Designing a minibinder against a DALR anticodon-binding domain

The binder covers a largely helical surface of the DALR anticodon-binding domain-containing protein from Halocatena marina. Nonpolar patches lie among charged side chains there, and a short strand runs along one edge. All structures and outcomes here are computed, with a model's prediction standing in for a laboratory measurement.

Target sequence: MEQATALDGDTGPYVQYAATRGVNILRKADSDVPDSSDVTTQPLNEYDHQLAVQLARYPLVLQRCEERYDPAPLAQYLLDLAKSFNKFYHENRVLDAAKARERRLILVAATVHVFESAFEITGIPMLEQM

Starting binder, 73 residues: MSKKEKYNNKYAKKFMKRLRKQAKKLGVDKVLKDPNYHYTLKGIDKGNLIIITVKIDKNGLLELEVEKVDKDN

Predicted starting complex, target first:
Amino acid sequence: MEQATALDGDTGPYVQYAATRGVNILRKADSDVPDSSDVTTQPLNEYDHQLAVQLARYPLVLQRCEERYDPAPLAQYLLDLAKSFNKFYHENRVLDAAKARERRLILVAATVHVFESAFEITGIPMLEQM
Amino acid sequence: MSKKEKYNNKYAKKFMKRLRKQAKKLGVDKVLKDPNYHYTLKGIDKGNLIIITVKIDKNGLLELEVEKVDKDN
């Protein structure tokens, strides 16, 4: 059984850096993450959507780890999530987005908390420096 | 059993214990047999507890909901 080696030396820092980027976006926001009791059903753009798909996969990835008694699916998921978040970040505006700002702040918050949840499982520390 | 295998087994046990704890927090044990599913993340934003619900409906439409929890509640 191959355990924990999917997060090798280059992959771990990449994942940590993406998570820290999300934390810093939330810190830089002048406002709190918005209350979304009026949840929109408007279509996400392709970069929002691809990140949202990764957020939806998280429970299925945890189920796979448990079924296989193997941490590797979560390690691969974290890499995929980090790539998706970085693409979302580079192709979108978050703090400067007009109509999409609230939705994108919610996406950032969800992503950060998935990272935090997965870091609790894997033992990966959250980096505090940029 | 080699040292490497003993170390990997110990890590896997700890990993699974932590995974089950997180799965409970997320509500995952309720979710995966339902074509409509959701899970919840609890987090802190600027000192306030927030609850984020990630929902997938039967058409595959993703929704994200945020509820802020005030101290008076």

At the start, the binder's first helix lays Phe15, Met16 and Leu19 around target Cys65. Its second and third helices gather around target Pro59, and its two strands reach target Ala56 and Ile106. Every swap is in the binder, and each mutant is compared with the baseline, the best design up to that point.

The mutant with p.Tyr39Met and p.Lys46Arg scores far below the starting design. In the third helix, Tyr39 hydrogen-bonds to the backbone of target Leu55. Methionine keeps the packing on target Leu55, Tyr58 and Pro59 and adds Val114, but has no hydroxyl for that bond. Arg46 forms a salt bridge with target Asp32, giving up the lysine's bonds to the backbone of target Leu26, Ala29 and Ser31. The lost bonds may outweigh the gains, though neither swap is tested alone.

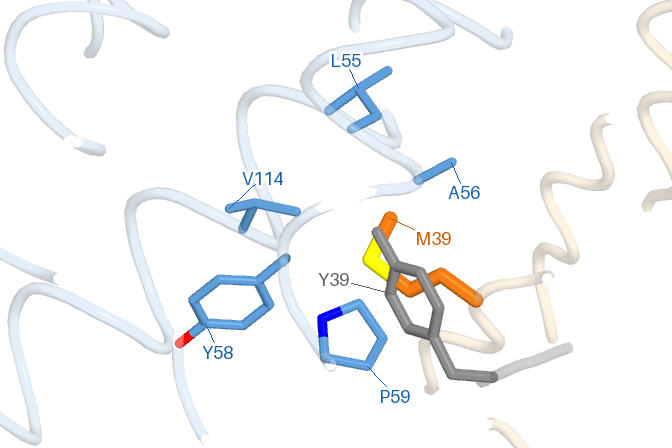
The p.Tyr39Met swap beside target Leu55, Tyr58 and Pro59, with the old side chain gray, the new one orange and target residues blue. Each close-up shows one of several predicted models, with close polar atoms joined by dashes; the text counts only contacts that most of the models share.

With p.Tyr37Phe and p.Val66Ile, the design is expected to be a much weaker binder. Phe37, in the third helix, still rests on target Pro59 but lacks the hydroxyl that bonds to the backbone of target Ala56. In the second strand, Val66 pairs with target Ser36 and touches Val33, Pro34 and Ile106, whereas the larger isoleucine keeps only Ile106. Both changes remove hydrogen bonds, so either could be responsible.

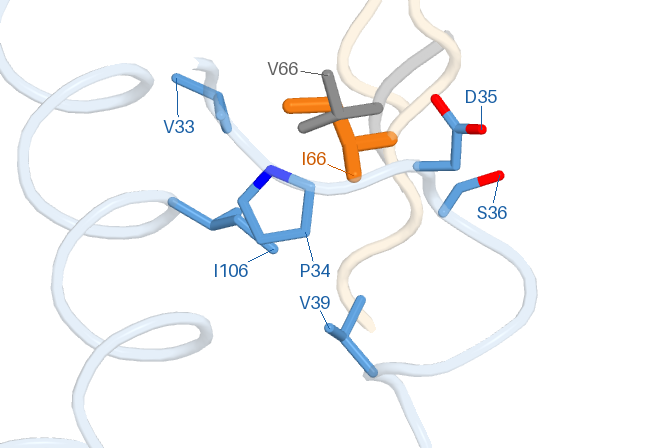
The p.Val66Ile swap near target Val33, Pro34, Ser36 and Ile106.

Combining p.Asn9Gln and p.Gly43Ala makes the design less likely to bind, by the model. Position 9, in the first helix, has no lasting target contact in either form. Position 43, in the third, goes from grazing target His113 to grazing Ala109. Binder Lys46 and Val66 lose some contacts, but the swapped residues themselves explain little.

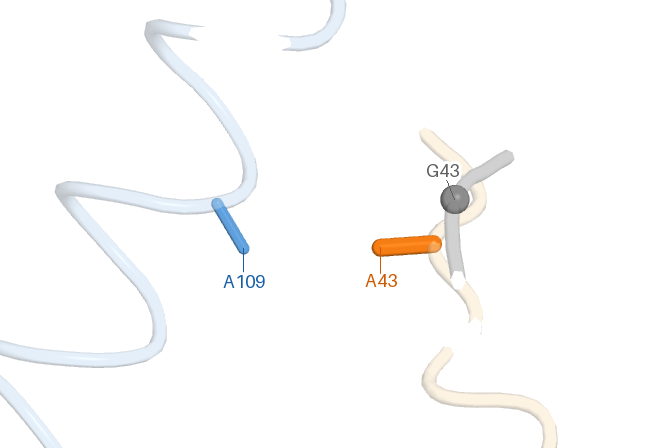
The p.Gly43Ala swap near target Ala109, with the old binder overlaid on the new pose.

The pair p.Leu62Ile and p.Glu63Ser scores above the baseline. Both sit in the second strand. Ile62 keeps the leucine's contacts with target Ala52 and Ala56 and adds Val53, while the short Ser63 only brushes target Thr41, against which the glutamate packs. A branched side chain that suits a strand and covers more of this nonpolar patch is a plausible reason, although the serine may contribute. Both swaps are carried forward.

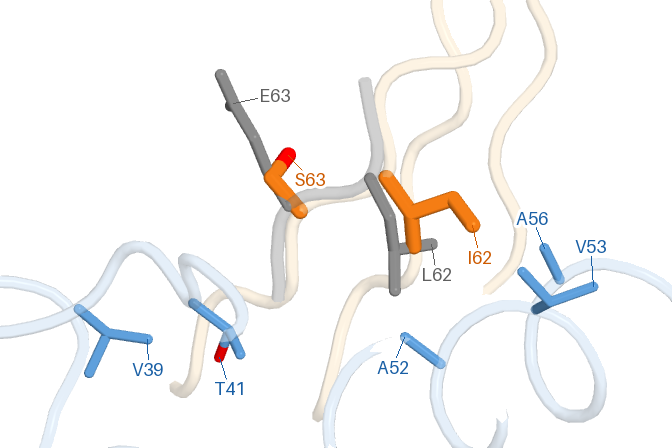
The p.Leu62Ile and p.Glu63Ser swaps with target Thr41, Ala52, Val53 and Ala56.

Next, p.Leu26Trp with p.Ile62Leu gives a design expected to be a far weaker binder. At the end of the first helix, Trp26 keeps target Tyr58, adds His113 and Val114, and hydrogen-bonds to Ser117. The restored Leu62, however, leaves the target's Ala52 patch for Leu44 and His49, and binder Tyr11 loses target Pro71 and Thr122. The bulky ring may unseat the binder, but its effect cannot be separated from that of the reversion.

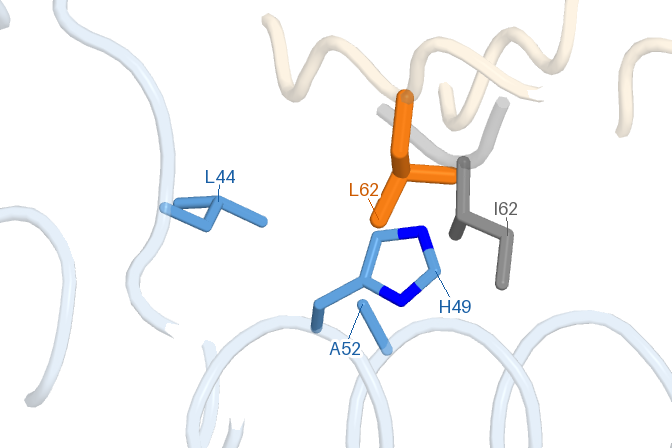
The p.Ile62Leu swap near target Leu44, His49 and Ala52, with the old binder overlaid on the new pose.

A mutant carrying p.Leu32Gln and p.Ile56Tyr is much less likely to bind, by the model. In the baseline, Leu32 of the second helix lies against target Pro59 and Gln63, and Ile56 of the first strand against target Ala56. The swaps put a polar amide and a large ring at these nonpolar contacts, which may suit neither. The model cannot place the mutant reliably, so its contacts are unknown.

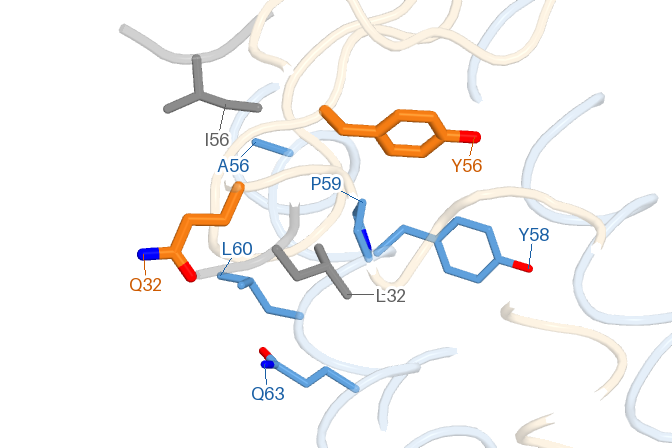
The p.Ile56Tyr and p.Leu32Gln swaps near target Ala56, Pro59 and Gln63, with the mutant overlaid on the earlier pose.

Together, p.Tyr11Arg and p.Leu41Ala score far below the baseline. Tyr11, in the first helix, rests on target Pro71 and bonds to the backbone of Thr122, while arginine merely skims target Ala4 and Thr5. In the third helix, Leu41 covers target Ala110, His113 and Val114, and alanine gives these up for a faint touch on Leu55. Losing packing at separate sites probably accounts for the drop.

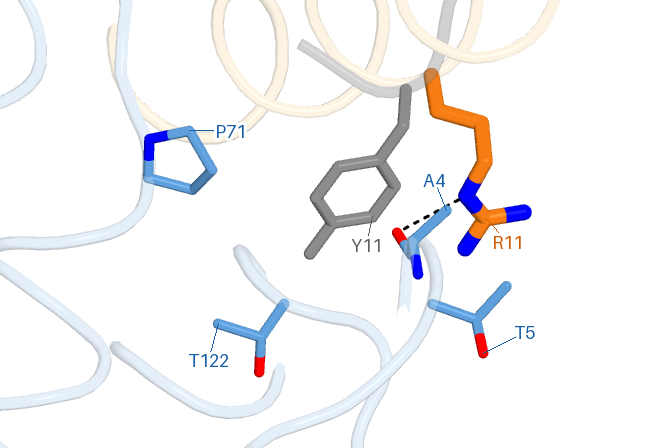
The p.Tyr11Arg swap with target Ala4, Thr5, Pro71 and Thr122.

The swaps p.Lys46Ser and p.Glu65Ser leave the design about as likely to bind, by the model. Ser46 hydrogen-bonds to target Ser31, replacing the lysine's contacts with Ala29 and Asp32. Position 65, in the second strand, only skims the target's strand before and after. One polar contact seems to substitute for another, and the baseline stays.

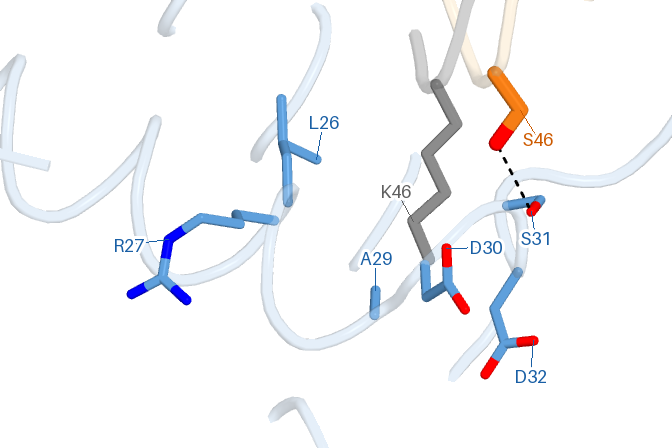
The p.Lys46Ser swap beside target Ala29, Ser31 and Asp32.

With p.Lys4Gln and p.Glu65Gln, the design is expected to be a weaker binder. Lys4, in the first helix, has no stable target contact, and glutamine just reaches target Met1. Gln65 brushes target Ser36 and Ser37 instead of Val39. Each swap removes a charge, but such marginal contacts do not explain the decline.

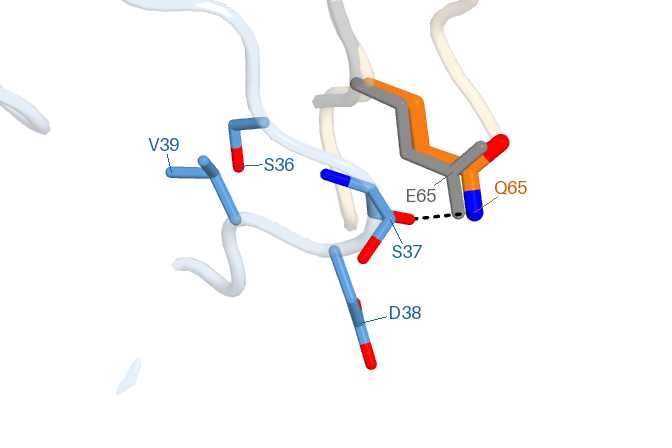
The p.Glu65Gln swap alongside target Ser36, Ser37, Asp38 and Val39.

The mutant with p.Gln22Arg and p.Glu67Asn scores level with the baseline. In the first helix, Gln22 hydrogen-bonds to target Ser117. Arginine trades that bond for a salt bridge with target Glu120 and stays against Ile121. Position 67, in the second strand, remains peripheral, skimming target Asp35 instead of Ser36. The exchange appears even, and neither swap is kept.

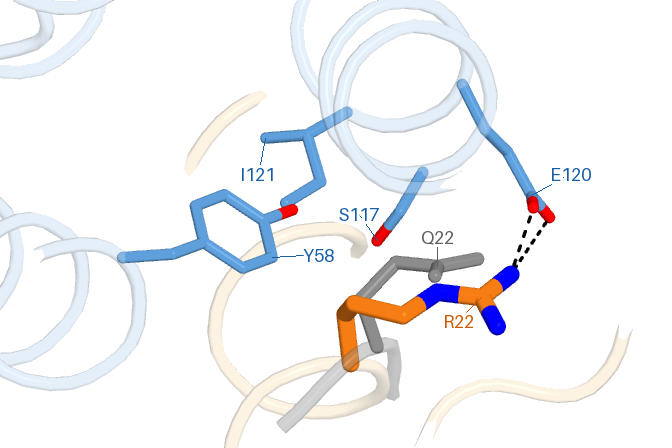
The p.Gln22Arg swap with target Ser117, Glu120 and Ile121.

Introducing p.Ile52Val and p.Thr53Gly into the first strand makes the design more likely to bind, by the model. The binder settles into a different pose. Ile52 lies on target Ala109 and Ala110, whereas Val52 pairs its backbone with target Val39 and packs on Thr40. Gly53 skims the target's strand, where threonine has no lasting contact. Binder Val54 and Ile56 continue the pairing with target Ser37 and Asp35, Ile51 reaches target Leu44, and Asp45 forms a salt bridge with target Arg57.

Smaller side chains may let the strands approach closely enough to pair, apparently repaying the loss of the hydrogen bonds from binder Tyr11 and Tyr39. The credit belongs to the swaps jointly, and both join the baseline.

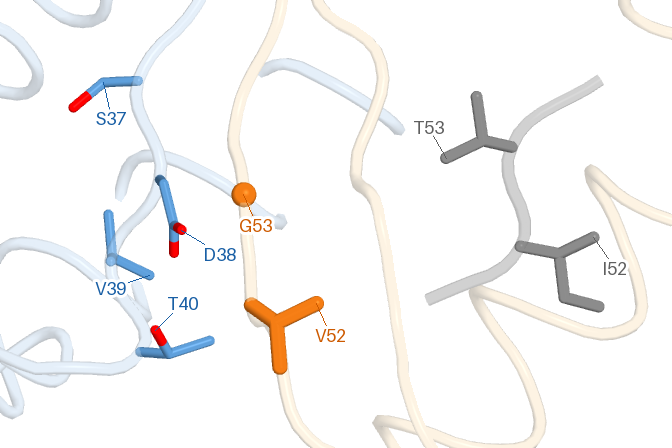
The p.Ile52Val and p.Thr53Gly swaps along target Ser37 to Thr40, with the old binder overlaid on the new pose.

Against this baseline, p.Tyr37Ile with p.Ile51Trp scores much lower. Ile37 loses the tyrosine's bond to target Ala56 and its packing on Pro59. Trp51 keeps target Leu44 and His49 and adds Asp48 and Ala52, but nearby binder Val54 no longer pairs with target Ser37. The large ring may pry the strands apart, adding to the loss at position 37.

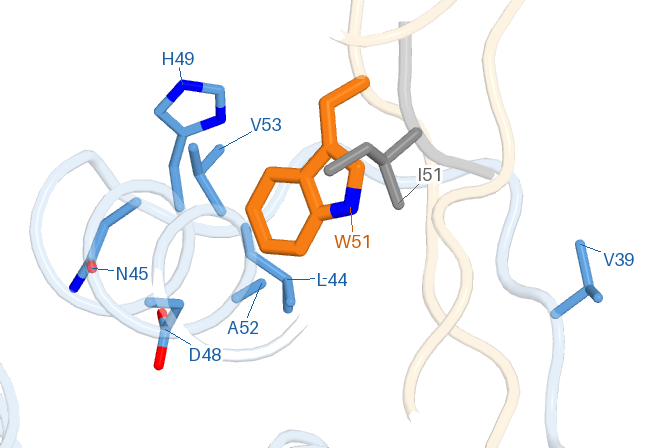
The p.Ile51Trp swap among target Leu44, Asp48, His49 and Ala52.

The combination of p.Leu32Ile and p.Tyr37Arg is expected to be a weaker binder. Ile32 keeps target Pro59 and Gln63 but loses Leu60. Arg37 reproduces the tyrosine's bond to the backbone of target Ala56 and its packing on Pro59 and Leu60. That bond is therefore not enough to preserve the result, and side-chain shape or the added charge may matter here.

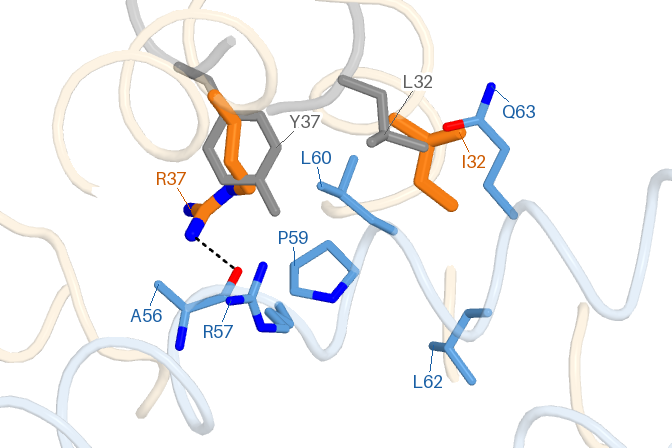
The p.Tyr37Arg and p.Leu32Ile swaps around target Ala56, Pro59, Leu60 and Gln63.

A design with p.Leu41Asp and p.Val54Leu is far less likely to bind, by the model. Leu41 only grazes target Ala56, Arg57 and Leu60 in this pose. Aspartate makes a salt bridge with target Arg64, while binder Asp45 loses its bridge to Arg57. Leu54 adds target Leu107 to the valine's contacts with Arg103 and Ile106, but drops the pairing with Ser37. The new contacts seem a poor return for those lost.

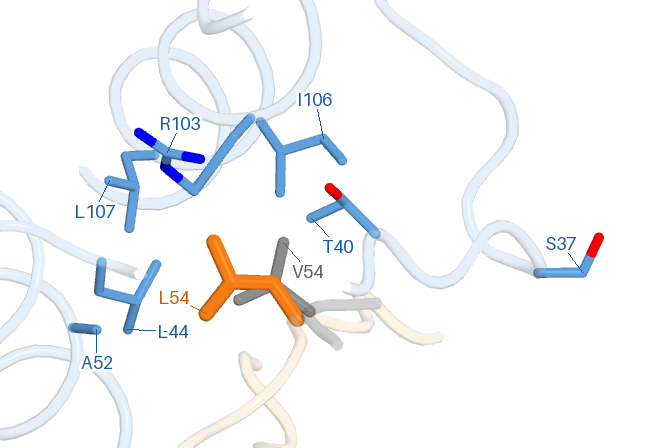
The p.Val54Leu swap with target Ser37, Arg103, Ile106 and Leu107.

Pairing p.Leu41Ala with p.Ile51Ser puts the mutant far below the baseline. Ser51 loses the isoleucine's hold on target Leu44 and His49, and the binder moves, bringing Ala41 against target Ala110 and His113. Binder Val54 unpairs from target Ser37, and Asp45 separates from target Arg57. Since tryptophan at 51 also accompanies a large drop, a medium nonpolar side chain may best steady this strand, though both mutants carry another swap.

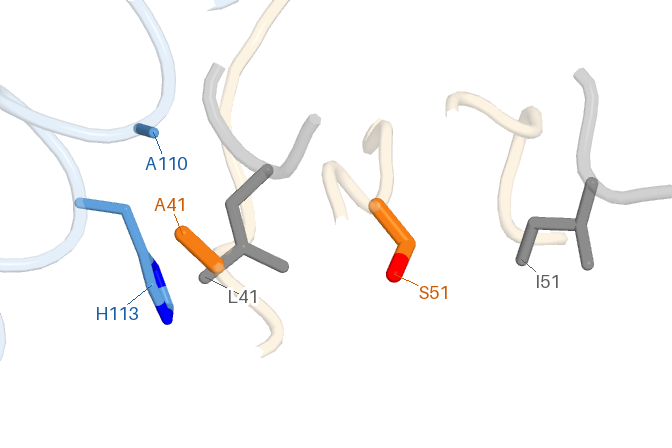
The p.Ile51Ser and p.Leu41Ala swaps with target Ala110 and His113, the old binder overlaid on the new pose.

The swaps p.Leu32Gly and p.Ile56Met yield what is expected to be a much weaker binder. Glycine has no side chain to replace Leu32 on target Pro59, Leu60 and Gln63. Ile56 pairs with target Asp35 and packs on Ile106, Ala109 and Ala110, while methionine makes no lasting contact. The pose changes, probably because both anchors are gone.

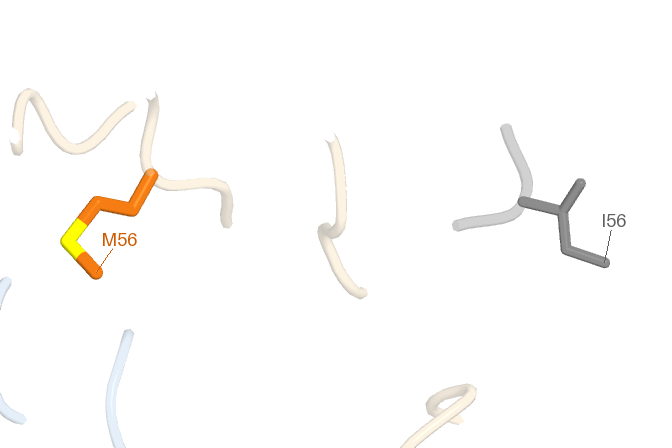
The p.Ile56Met swap, with the old binder overlaid on the new pose and no target residue near enough to draw.

With p.Ala12Glu and p.Phe15Asp in the first helix, the mutant scores about the same as the baseline. Glu12 loses the alanine's contact with target Tyr69. Phe15 spans target Cys65, Pro71, Leu74, Ile121 and Thr122, and aspartate keeps only Pro71. Binder Arg20 also loses its bridge to target Glu66. New bonds from binder Arg18 to the backbone of target Glu120 and Ile121 may compensate, but the contacts do not fully explain this tolerance. The baseline is unchanged.

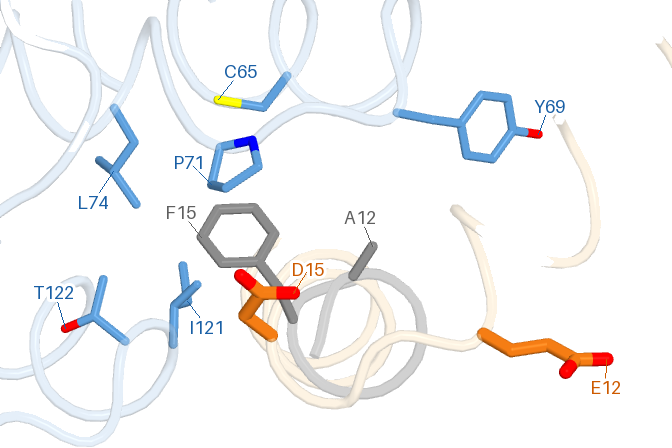
The p.Phe15Asp and p.Ala12Glu swaps near target Cys65, Tyr69, Pro71 and Ile121.

Combining p.Lys46Asp and p.Val54Leu leaves the design roughly as likely to bind, by the model. Position 46 is off the interface in both forms. Here Leu54 keeps the pairing with target Ser37 and packs on Arg103 and Leu107, although binder Ile56 loses some packing. Leucine can thus be accommodated, which suggests that the earlier drop owes more to p.Leu41Asp or to that particular combination. Neither swap is carried forward.

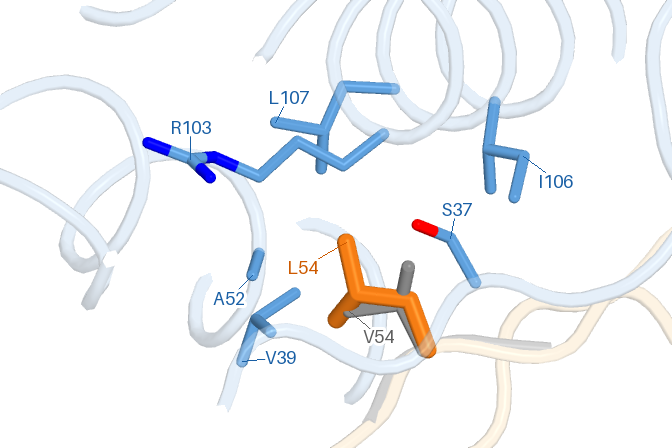
The p.Val54Leu swap beside target Ser37, Val39, Arg103 and Leu107.

The mutant with p.Leu19Tyr and p.Leu41Phe scores below the baseline. In the first helix, Tyr19 keeps target Leu62 and hydrogen-bonds to Glu66, but lets go of Ile121. Phe41 packs on target Ala56, Arg57 and Leu60, which leucine only grazes. Binder Met16 and Val52 both lose contacts, so the larger rings may gain locally while disturbing the wider fit.

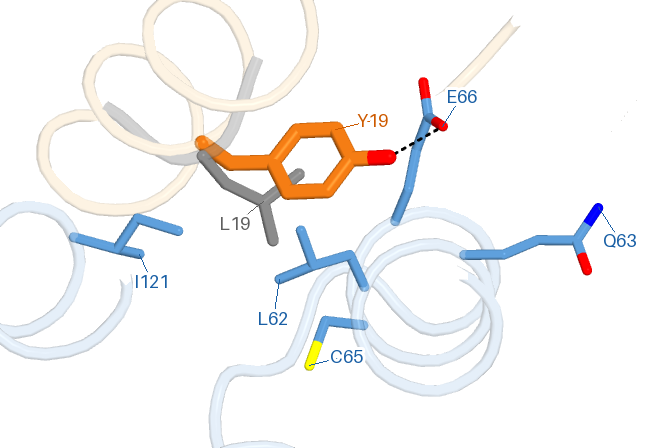
The p.Leu19Tyr swap with target Leu62, Glu66 and Ile121.

The best design overall carries p.Ile52Val, p.Thr53Gly, p.Leu62Ile and p.Glu63Ser. It scores far above the start, and the model is confident in its interface.

Final binder: MSKKEKYNNKYAKKFMKRLRKQAKKLGVDKVLKDPNYHYTLKGIDKGNLIIVGVKIDKNGLISLEVEKVDKDN

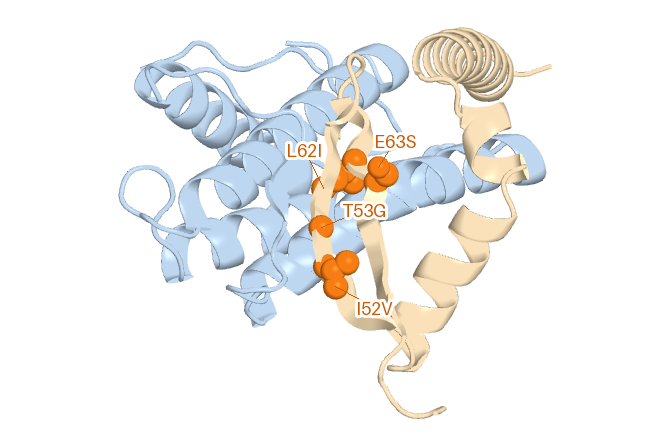
The final complex, with the target pale blue, the binder pale orange and side chains that differ from the start as orange spheres.

The predictions favor a binder whose first strand pairs with target Asp35, Ser37 and Val39, with compact Val52 and Gly53 along that edge. They favor medium nonpolar side chains around it: binder Ile51 on target Leu44 and His49, valine or leucine at 54 on target Arg103, Ile56 on target Ile106, and Ile62 on target Leu55, Ala56 and Ala110. Around target Pro59 and Leu60, they favor binder Leu32 and Tyr37, whose hydroxyl reaches the backbone of target Ala56. They also favor keeping binder Leu41, despite its light contact, and the bridge from Asp45 to target Arg57.

The first helix covers the target's Cys65 and Ile121 region with Phe15, Met16 and Leu19, though position 15 is more forgiving than its contacts suggest. Binder positions 22 and 46 also accept other polar residues without a predicted gain. Because the swaps come in pairs, these preferences remain inferences. The predictions weigh against large rings where smaller nonpolar residues already fit, against shrinking the anchors at binder positions 32 and 51, and against gaining a local contact at the expense of the strand pairing.